Student: What is the target, and where does the binder sit on it?

Tutor: It is a nucleotidyltransferase domain-containing protein from Pseudomonadota. The site is mostly helical, with an adjoining loop and a little strand, and it mixes hydrophobic side chains with charged ones.

Student: Here is the target sequence: MVEYLRTRIPDLQAVYAFGSQITGHARPDSDLDLAVLMKRRADALTLFNLSSDLADLAGCDVDLLDIRAASTVMQYQILTTGERWWAVDYPADLFEIFVLREKIDLDERRAGILEDIRQRGSVY

And here is the starting design, a 92-residue minibinder: GPAERARQKRLVVRLIRRALEKVVEDGGVSPALLKRIAAELVALIEAALRADPTNTEDAEQLKKMRAVLVEFRDGPDSLQARYYELIREALQ

Predicted structure:
């Protein structure tokens, strides 16, 4: 599957697998969740068509997403609960460093908001 | 909460170790790329220590790694062999 993606996406920098098939909670009808890191974005139709091709290869439905377009929380979940199946040197490592930093900063902002609510009972 | 902040600190340590092990294994990383990696890792370490200032084993490891990475970020390219030695020491 990774080799197919590498052939079809010239700007591919990494492939991540995540979701129930990776965490060990898969059902017989579970999708395979894949995320791709790309230097340049592919359009949504291209990713949809590739997911259909991958489903034929895998023998199950495949959900293929652009990790750069995902939320910080989703990026963090993919990186921390998933598996990196393939990456080029350094672009993927730099991306993961960035995501982890963004997640830490996000959590600090949310902690500050929750503390304000507890002290005031409301932010209004 | 505190458990999630501790988990994040452990994840930061693991990510930094993986990145530095790759740099050492490659042995030929350009000075410009090495400085960029060092700058990004220092920023990550500082965010993690600020978010959870508890003085743990992971915190001590992060401080040790930061000291080495700051020398890379700010130091001359001519000391590259010394920097690889310091990385190996920090990874032990």
């Amino acid at each position: 599957m990774v080799e197919y993606l590498r052939t079809r996406i010239p700007d591919l920098q990494a492939v991540y697998a995540f979701g129930s098939q990776i965490t060990g909670h898969a059902r017989p009808d579970s999708d395979l969740d894949l995320a791709v890191l790309m230097k340049r974005r592919a359009d949504a139709l291209t990713l949809f068509n590739l997911s259909s091709d991958l489903a034929d290869l895998a023998g199950c439905d495949v959900d293929l997403l652009d990790i750069r377009a995902a939320s910080t929380v989703m990026q963090y979940q993919i990186l921390t609960t998933g598996e990196r199946w393939w990456a080029v040197d350094y672009p993927a490592d730099l991306f993961e460093i960035f995501v982890l930093r963004e997640k830490i900063d996000l959590d600090e902002r949310r902690a500050g908001i929750l503390e304000d609510i507890r002290q005031r009972g409301s932010v209004y | 909460g505190p458990a999630e902040r501790a988990r994040q600190k452990r994840l930061v340590v693991r990510l930094i170790r993986r990145a530095l092990e790759k740099v050492v294994e490659d042995g030929g990383v350009s000075p410009a790329l090495l400085k960029r990696i060092a700058a990004e890792l220092v920023a990550l370490i500082e965010a993690a220590l600020r978010a959870d200032p508890t003085n743990t084993e992971d915190a001590e490891q992060l401080k040790k790694m930061r000291a080495v990475l700051v020398e890379f970020r700010d130091g001359p390219d001519s000391l590259q062999a010394r920097y690889y030695e310091l990385i190996r020491e920090a990874l032990q």

How are the swaps judged?

Tutor: Structures and effects on binding are all computed, and none is measured. Each design is made from the running best and compared with it.

Student: What happens with K22W, in the binder's first helix?

Tutor: It is expected to reduce affinity sharply. The binder's K22 forms salt bridges with the target's D89 and D93 and rests against its Y90. With tryptophan, no reliable complex is predicted. A bulky, neutral ring probably cannot replace a flexible, positive side chain beside those acids.

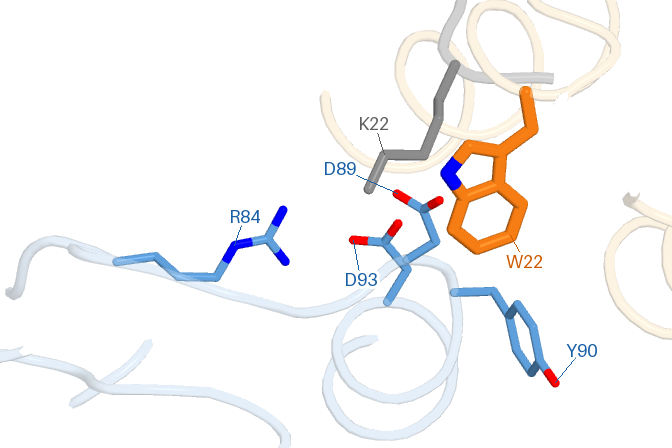
K22W beside the target's R84, D89, Y90 and D93, with the old side chain gray, the new one orange and target residues blue. Only one of the repeated predictions is pictured each time, with dashes for its possible hydrogen bonds; the text follows the consensus of the predictions, so the two can differ.

Student: And L41Q, in the second helix?

Tutor: Affinity is expected to be greatly reduced. Leucine lies against the target's I97, while the glutamine design has no dependable placement. A polar amide may be hard to accommodate against that hydrophobic side chain.

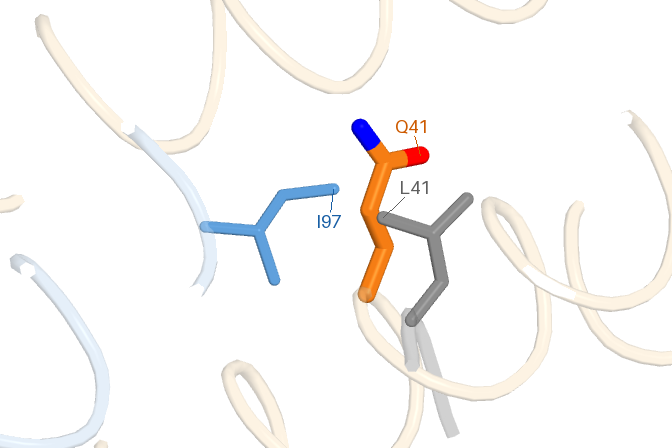
L41Q with the target's I97.

Student: What about A47E, further along that helix?

Tutor: That swap is expected to reduce affinity. Alanine only grazes the target. Glutamate makes a salt bridge with the target's R101 but also approaches its negative D105, and the binder's A43 and V12 lose their contacts with the target's R101 and L100. The repulsion and those losses may outweigh the new bridge.

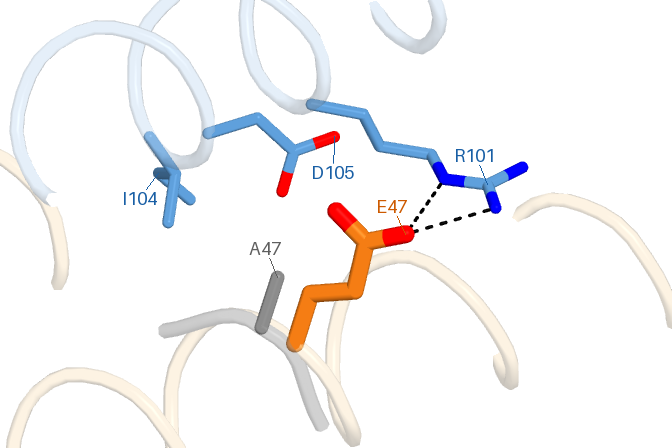
A47E with the target's R101, I104 and D105.

Student: How does L15P/L33V fare?

Tutor: A large reduction in affinity is expected. In the first helix, L15 touches the target's E96 and I97; in the second, L33 touches its Y90. The new design yields no trustworthy complex. Proline tends to break helices and valine has less reach than leucine, but their effects cannot be separated here.

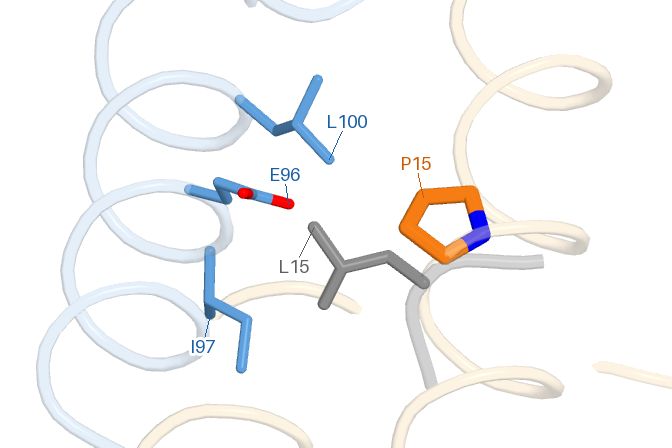
L15P with the target's E96, I97 and L100.

Student: What does V23S do, in the first helix?

Tutor: It is expected to reduce affinity greatly. V23 is among the hydrophobic binder residues gathered around Y90 in the target's loop. With serine, the binder's position becomes uncertain, perhaps because a small polar group covers that ring poorly.

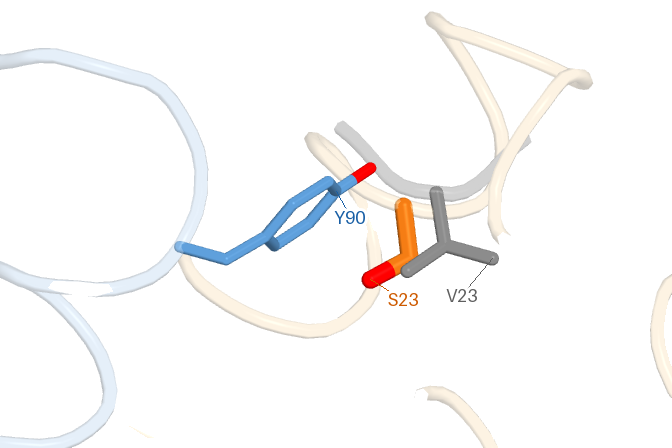
V23S with the target's Y90.

Student: And D26L/R36I?

Tutor: Expected affinity is much reduced, so the start remains the running best. D26, in the first helix, hydrogen-bonds to the target's Y90, and R36, in the second, leans on its L94. No convincing arrangement emerges after the swaps. Leucine's side chain cannot make that hydrogen bond, though either change could be responsible.

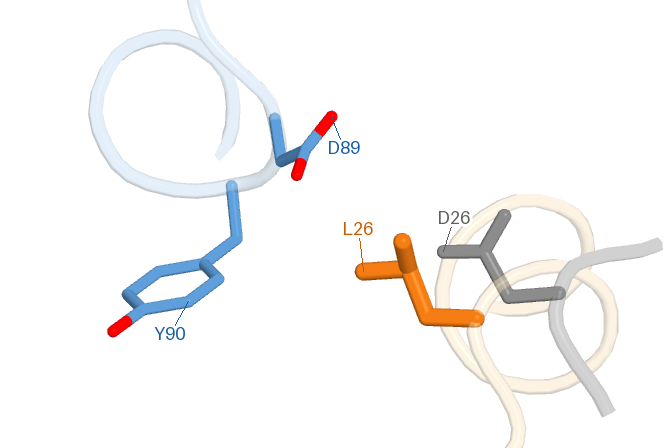
D26L with the target's D89 and Y90.

Student: What about F72I, in the third helix?

Tutor: This is expected to enhance affinity, and it becomes the running best. Neither phenylalanine nor isoleucine keeps a steady contact with the target, so the contacts do not explain the gain. Altered packing within the binder is one possibility.

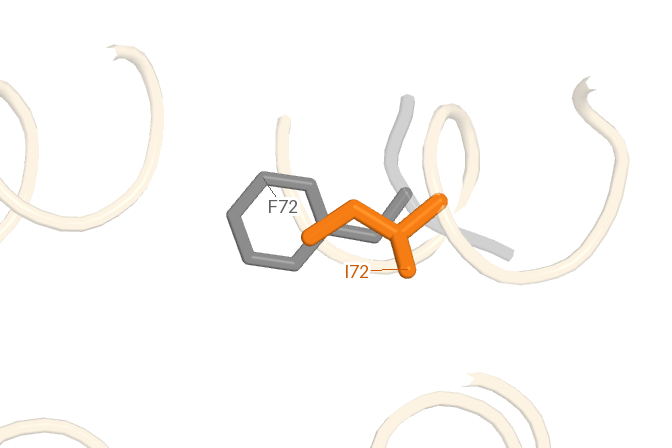
F72I, with no target residue close enough to be drawn.

Student: With F72I carried forward, how does K22R/A43D do?

Tutor: Expected affinity is about the same, and neither swap is kept. Arginine preserves lysine's salt bridges with the target's D89 and D93, which fits a preference for positive charge there. In the second helix, D43 adds a bridge to the target's R101, which alanine merely touches, while the binder's V12 loses contact with the target's L100. An added salt bridge need not improve the whole interface.

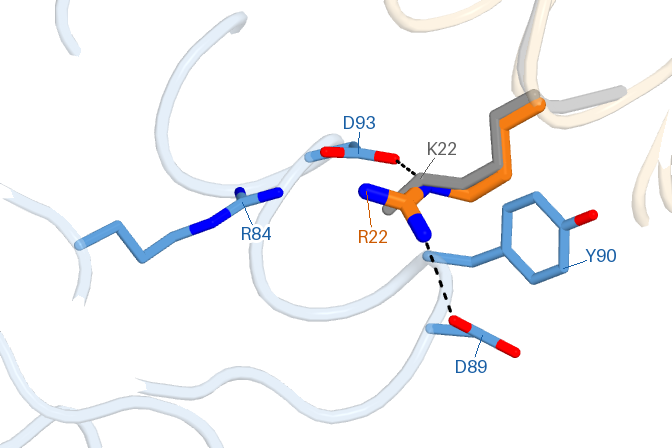
K22R with the target's R84, D89, Y90 and D93.

Student: And V12I, in the first helix?

Tutor: It is expected to leave affinity essentially unchanged, and is set aside. Valine sits against the target's L100, whereas the larger isoleucine only brushes L100 and I104. The binder's Q8 gains contact with the target's I104 but loses its hydrogen bond to D107, so the changes may cancel.

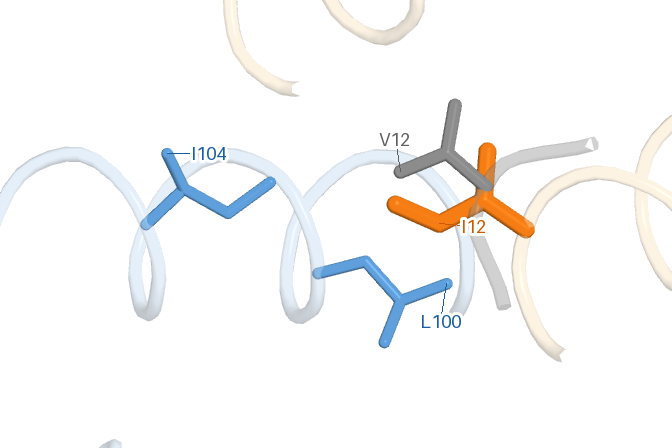
V12I with the target's L100 and I104.

Student: What comes of L44H, in the second helix?

Tutor: A steep reduction in affinity is expected. Leucine nestles among the target's I97, L100 and R101. Histidine still touches I97 and R101, reaches F98 and hydrogen-bonds to the backbone of I97, but gives up L100. The new bond apparently cannot make up for placing a polar ring where an aliphatic side chain fits.

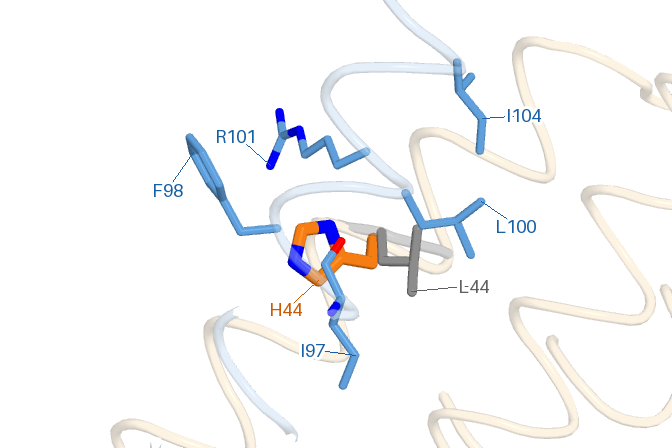
L44H with the target's I97, F98, L100, R101 and I104.

Student: How about L41S/N55E?

Tutor: Together they are expected to enhance affinity, and both join F72I in the running best. Serine retains little of leucine's contact with the target's I97, and position 55, in a binder loop, has no lasting target contact before or after. Elsewhere, the binder's E4 gains a hydrogen bond to the target's Y76, its R18 takes over from K22 in pairing with the target's D93, and K22 gains a backbone hydrogen bond with the target's Y90.

Student: How does that square with L41Q?

Tutor: Leucine's contact seems dispensable, and a small serine may fit where the longer glutamine does not. But the backgrounds differ, and neither L41S nor N55E appears alone, so the credit belongs to the pair.

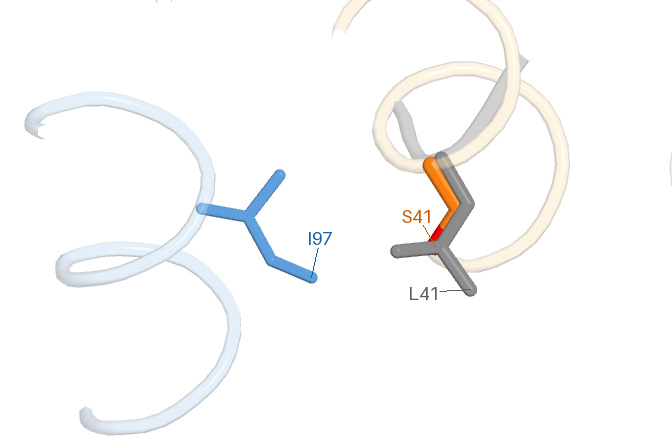
L41S with the target's I97.

Student: What does R36Y do?

Tutor: No real change in affinity is expected, so arginine stays. Tyrosine rests on the target's L94 just as arginine does, suggesting that this contact needs no positive charge. The binder's E40 loses a salt bridge to the target's R101, with little apparent cost.

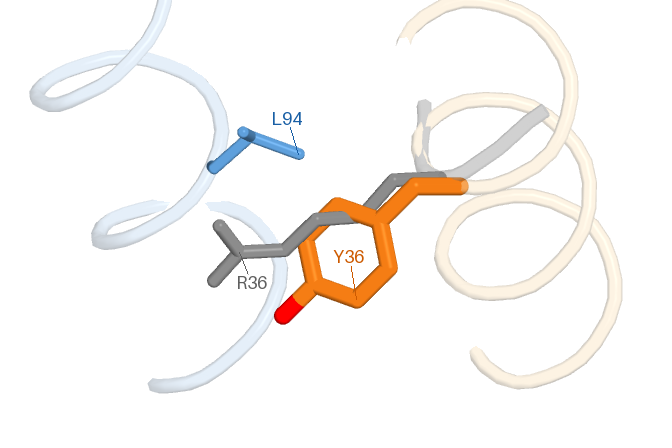
R36Y with the target's L94.

Student: And L44Y/A47L?

Tutor: This design is expected to reduce affinity severely. L44 fits against the target's I97, L100 and R101, and A47, a helical turn away, skims the surface. Enlarging both leaves no credible predicted complex. Crowding is a plausible cause, though it cannot be pinned on either swap.

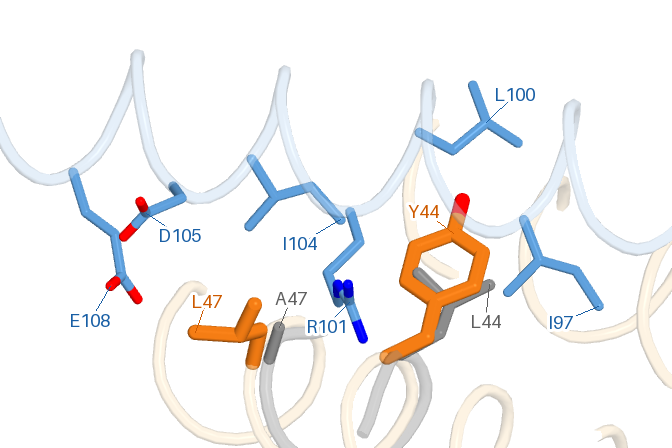
L44Y/A47L with the target's I97, L100, R101, I104, D105 and E108.

Student: What about L44Q?

Tutor: Affinity is expected to be reduced, and leucine stays. Like histidine, glutamine hydrogen-bonds to the backbone of the target's I97 and keeps touching I97 and R101, but loses L100. The binder's V12 and L15 pick up contact with that residue without making up the difference. Leucine's shape and hydrophobicity both seem to matter here.

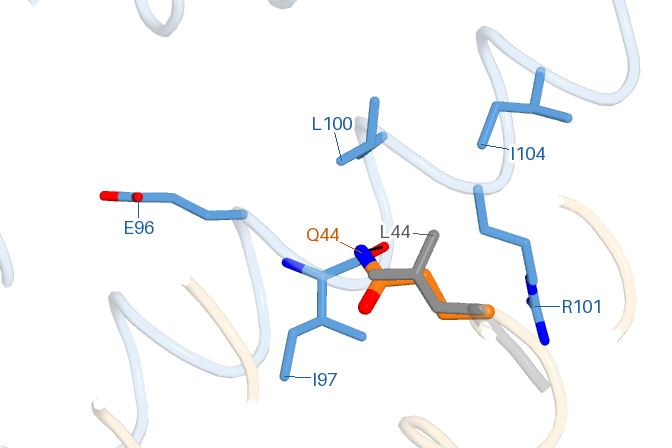
L44Q with the target's E96, I97, L100, R101 and I104.

Student: How does V12A fare?

Tutor: Enhanced affinity is expected, and the swap enters the running best. In this background valine has only a glancing contact with the target's L100, as does alanine. The difference lies with its neighbours: the binder's Q8 now meets the target's L100 and I104, and the binder's L11 also reaches L100. A smaller side chain may let this part of the helix settle more snugly, which is compatible with isoleucine bringing no gain.

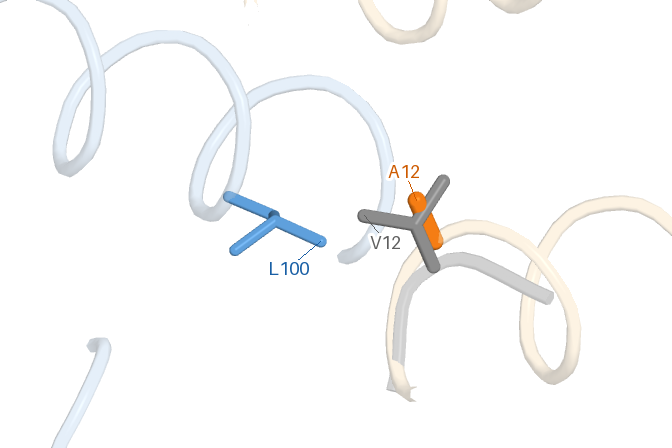
V12A with the target's L100.

Student: And R18I/R50E, one in each of the first two helices?

Tutor: Expected affinity holds roughly steady, and the pair is not kept. R18 forms salt bridges with the target's D93 and E96, and R50 with its D105 and E108. Isoleucine hardly reaches D93, and glutamate makes no persistent contact. Meanwhile the binder's R5 pairs with the target's E108, and its K22 settles against D93. These contacts, with relief of the repulsion between R18 and the target's R84, may offset the lost bridges.

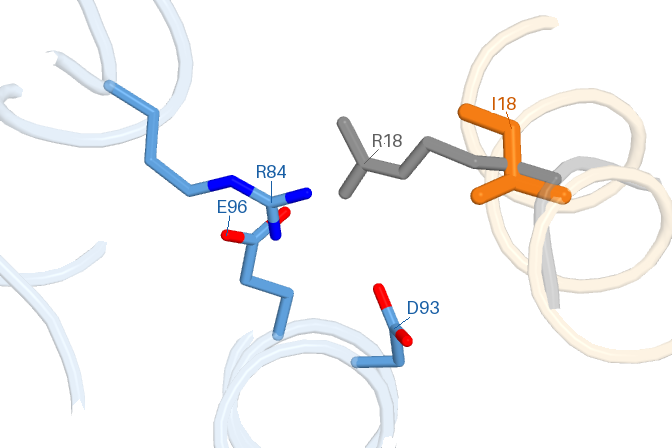
R18I with the target's R84, D93 and E96.

Student: What happens with A47Y?

Tutor: It is expected to make little difference to affinity, so alanine remains. In the running best, A47 touches the target's I104. Tyrosine lies against R101 and D105 instead. The binder's E40 and A43 gain contacts with the target's R101, while its R50 and K22 lose bridges to the target's D105 and D93, respectively. Since a large ring is tolerated, the trouble with A47E is more likely charge than size.

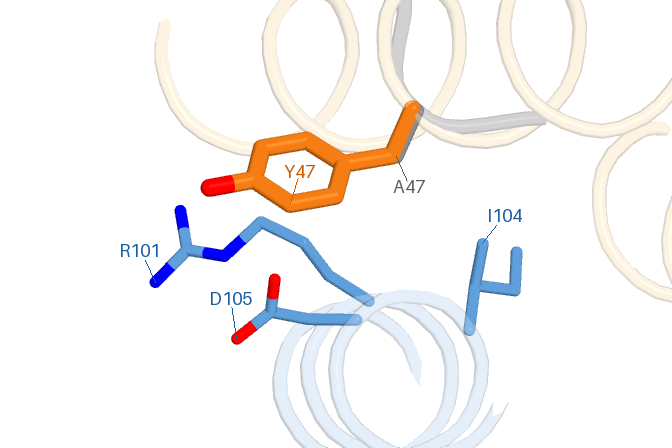
A47Y with the target's R101, I104 and D105.

Student: And R36E/L79E?

Tutor: Affinity is expected to stay about level, and neither swap is carried forward. Glutamate at 36 still contacts the target's L94 despite the reversed charge, probably through the carbon part of its side chain. Position 79, in a binder loop, has no stable target contact either way. The binder's K22 loses its bridge to the target's D93 with no evident net penalty.

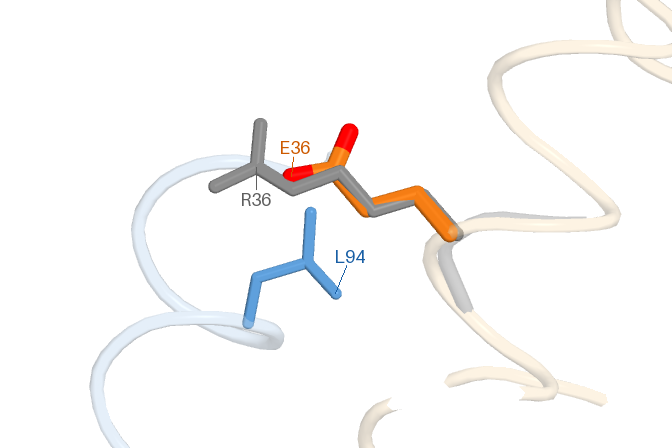
R36E with the target's L94.

Student: Which design is best overall?

Tutor: The one carrying V12A/L41S/N55E/F72I. It is expected to enhance affinity greatly over the start, and its interface is predicted with confidence. Its sequence is: GPAERARQKRLAVRLIRRALEKVVEDGGVSPALLKRIAAESVALIEAALRADPTETEDAEQLKKMRAVLVEIRDGPDSLQARYYELIREALQ

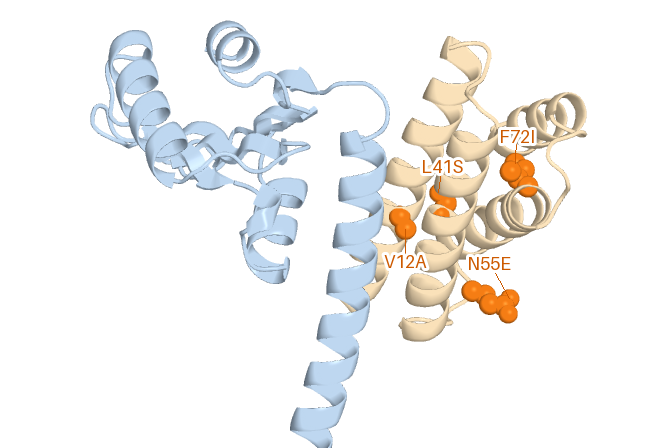
The whole final complex, with the target pale blue, the binder pale orange and the side chains of V12A/L41S/N55E/F72I as orange spheres.

Student: So what does this target want from a binder?

Tutor: The predictions favor hydrophobic cover in two places. Along the target's helix, the binder's L44 and L15 meet I97 and L100, and leucine is the best of the residues tried at 44. At the target's loop, Y90 is surrounded by the binder's V23, V29, L33 and I37, with a hydrogen bond from D26. Of that group, only V23 is tested alone.

They also favor lysine or arginine at binder position 22, facing the target's D89 and D93, and a small alanine at 12, with Q8 and L11 reaching the target's L100. Isoleucine at 72 and the pair L41S/N55E help despite little direct contact. Position 36 accepts arginine, tyrosine or glutamate, and the salt bridges of the binder's R18 and R50 appear replaceable.

The swaps to avoid, by these predictions, are tryptophan at 22, serine at 23, glutamine at 41, histidine or glutamine at 44, and glutamate at 47, near the target's D105. L15P/L33V, D26L/R36I and L44Y/A47L are disfavored as pairs. On this surface, the predictions favor preserving the hydrophobic fit at 23 and 44 over adding polar contacts.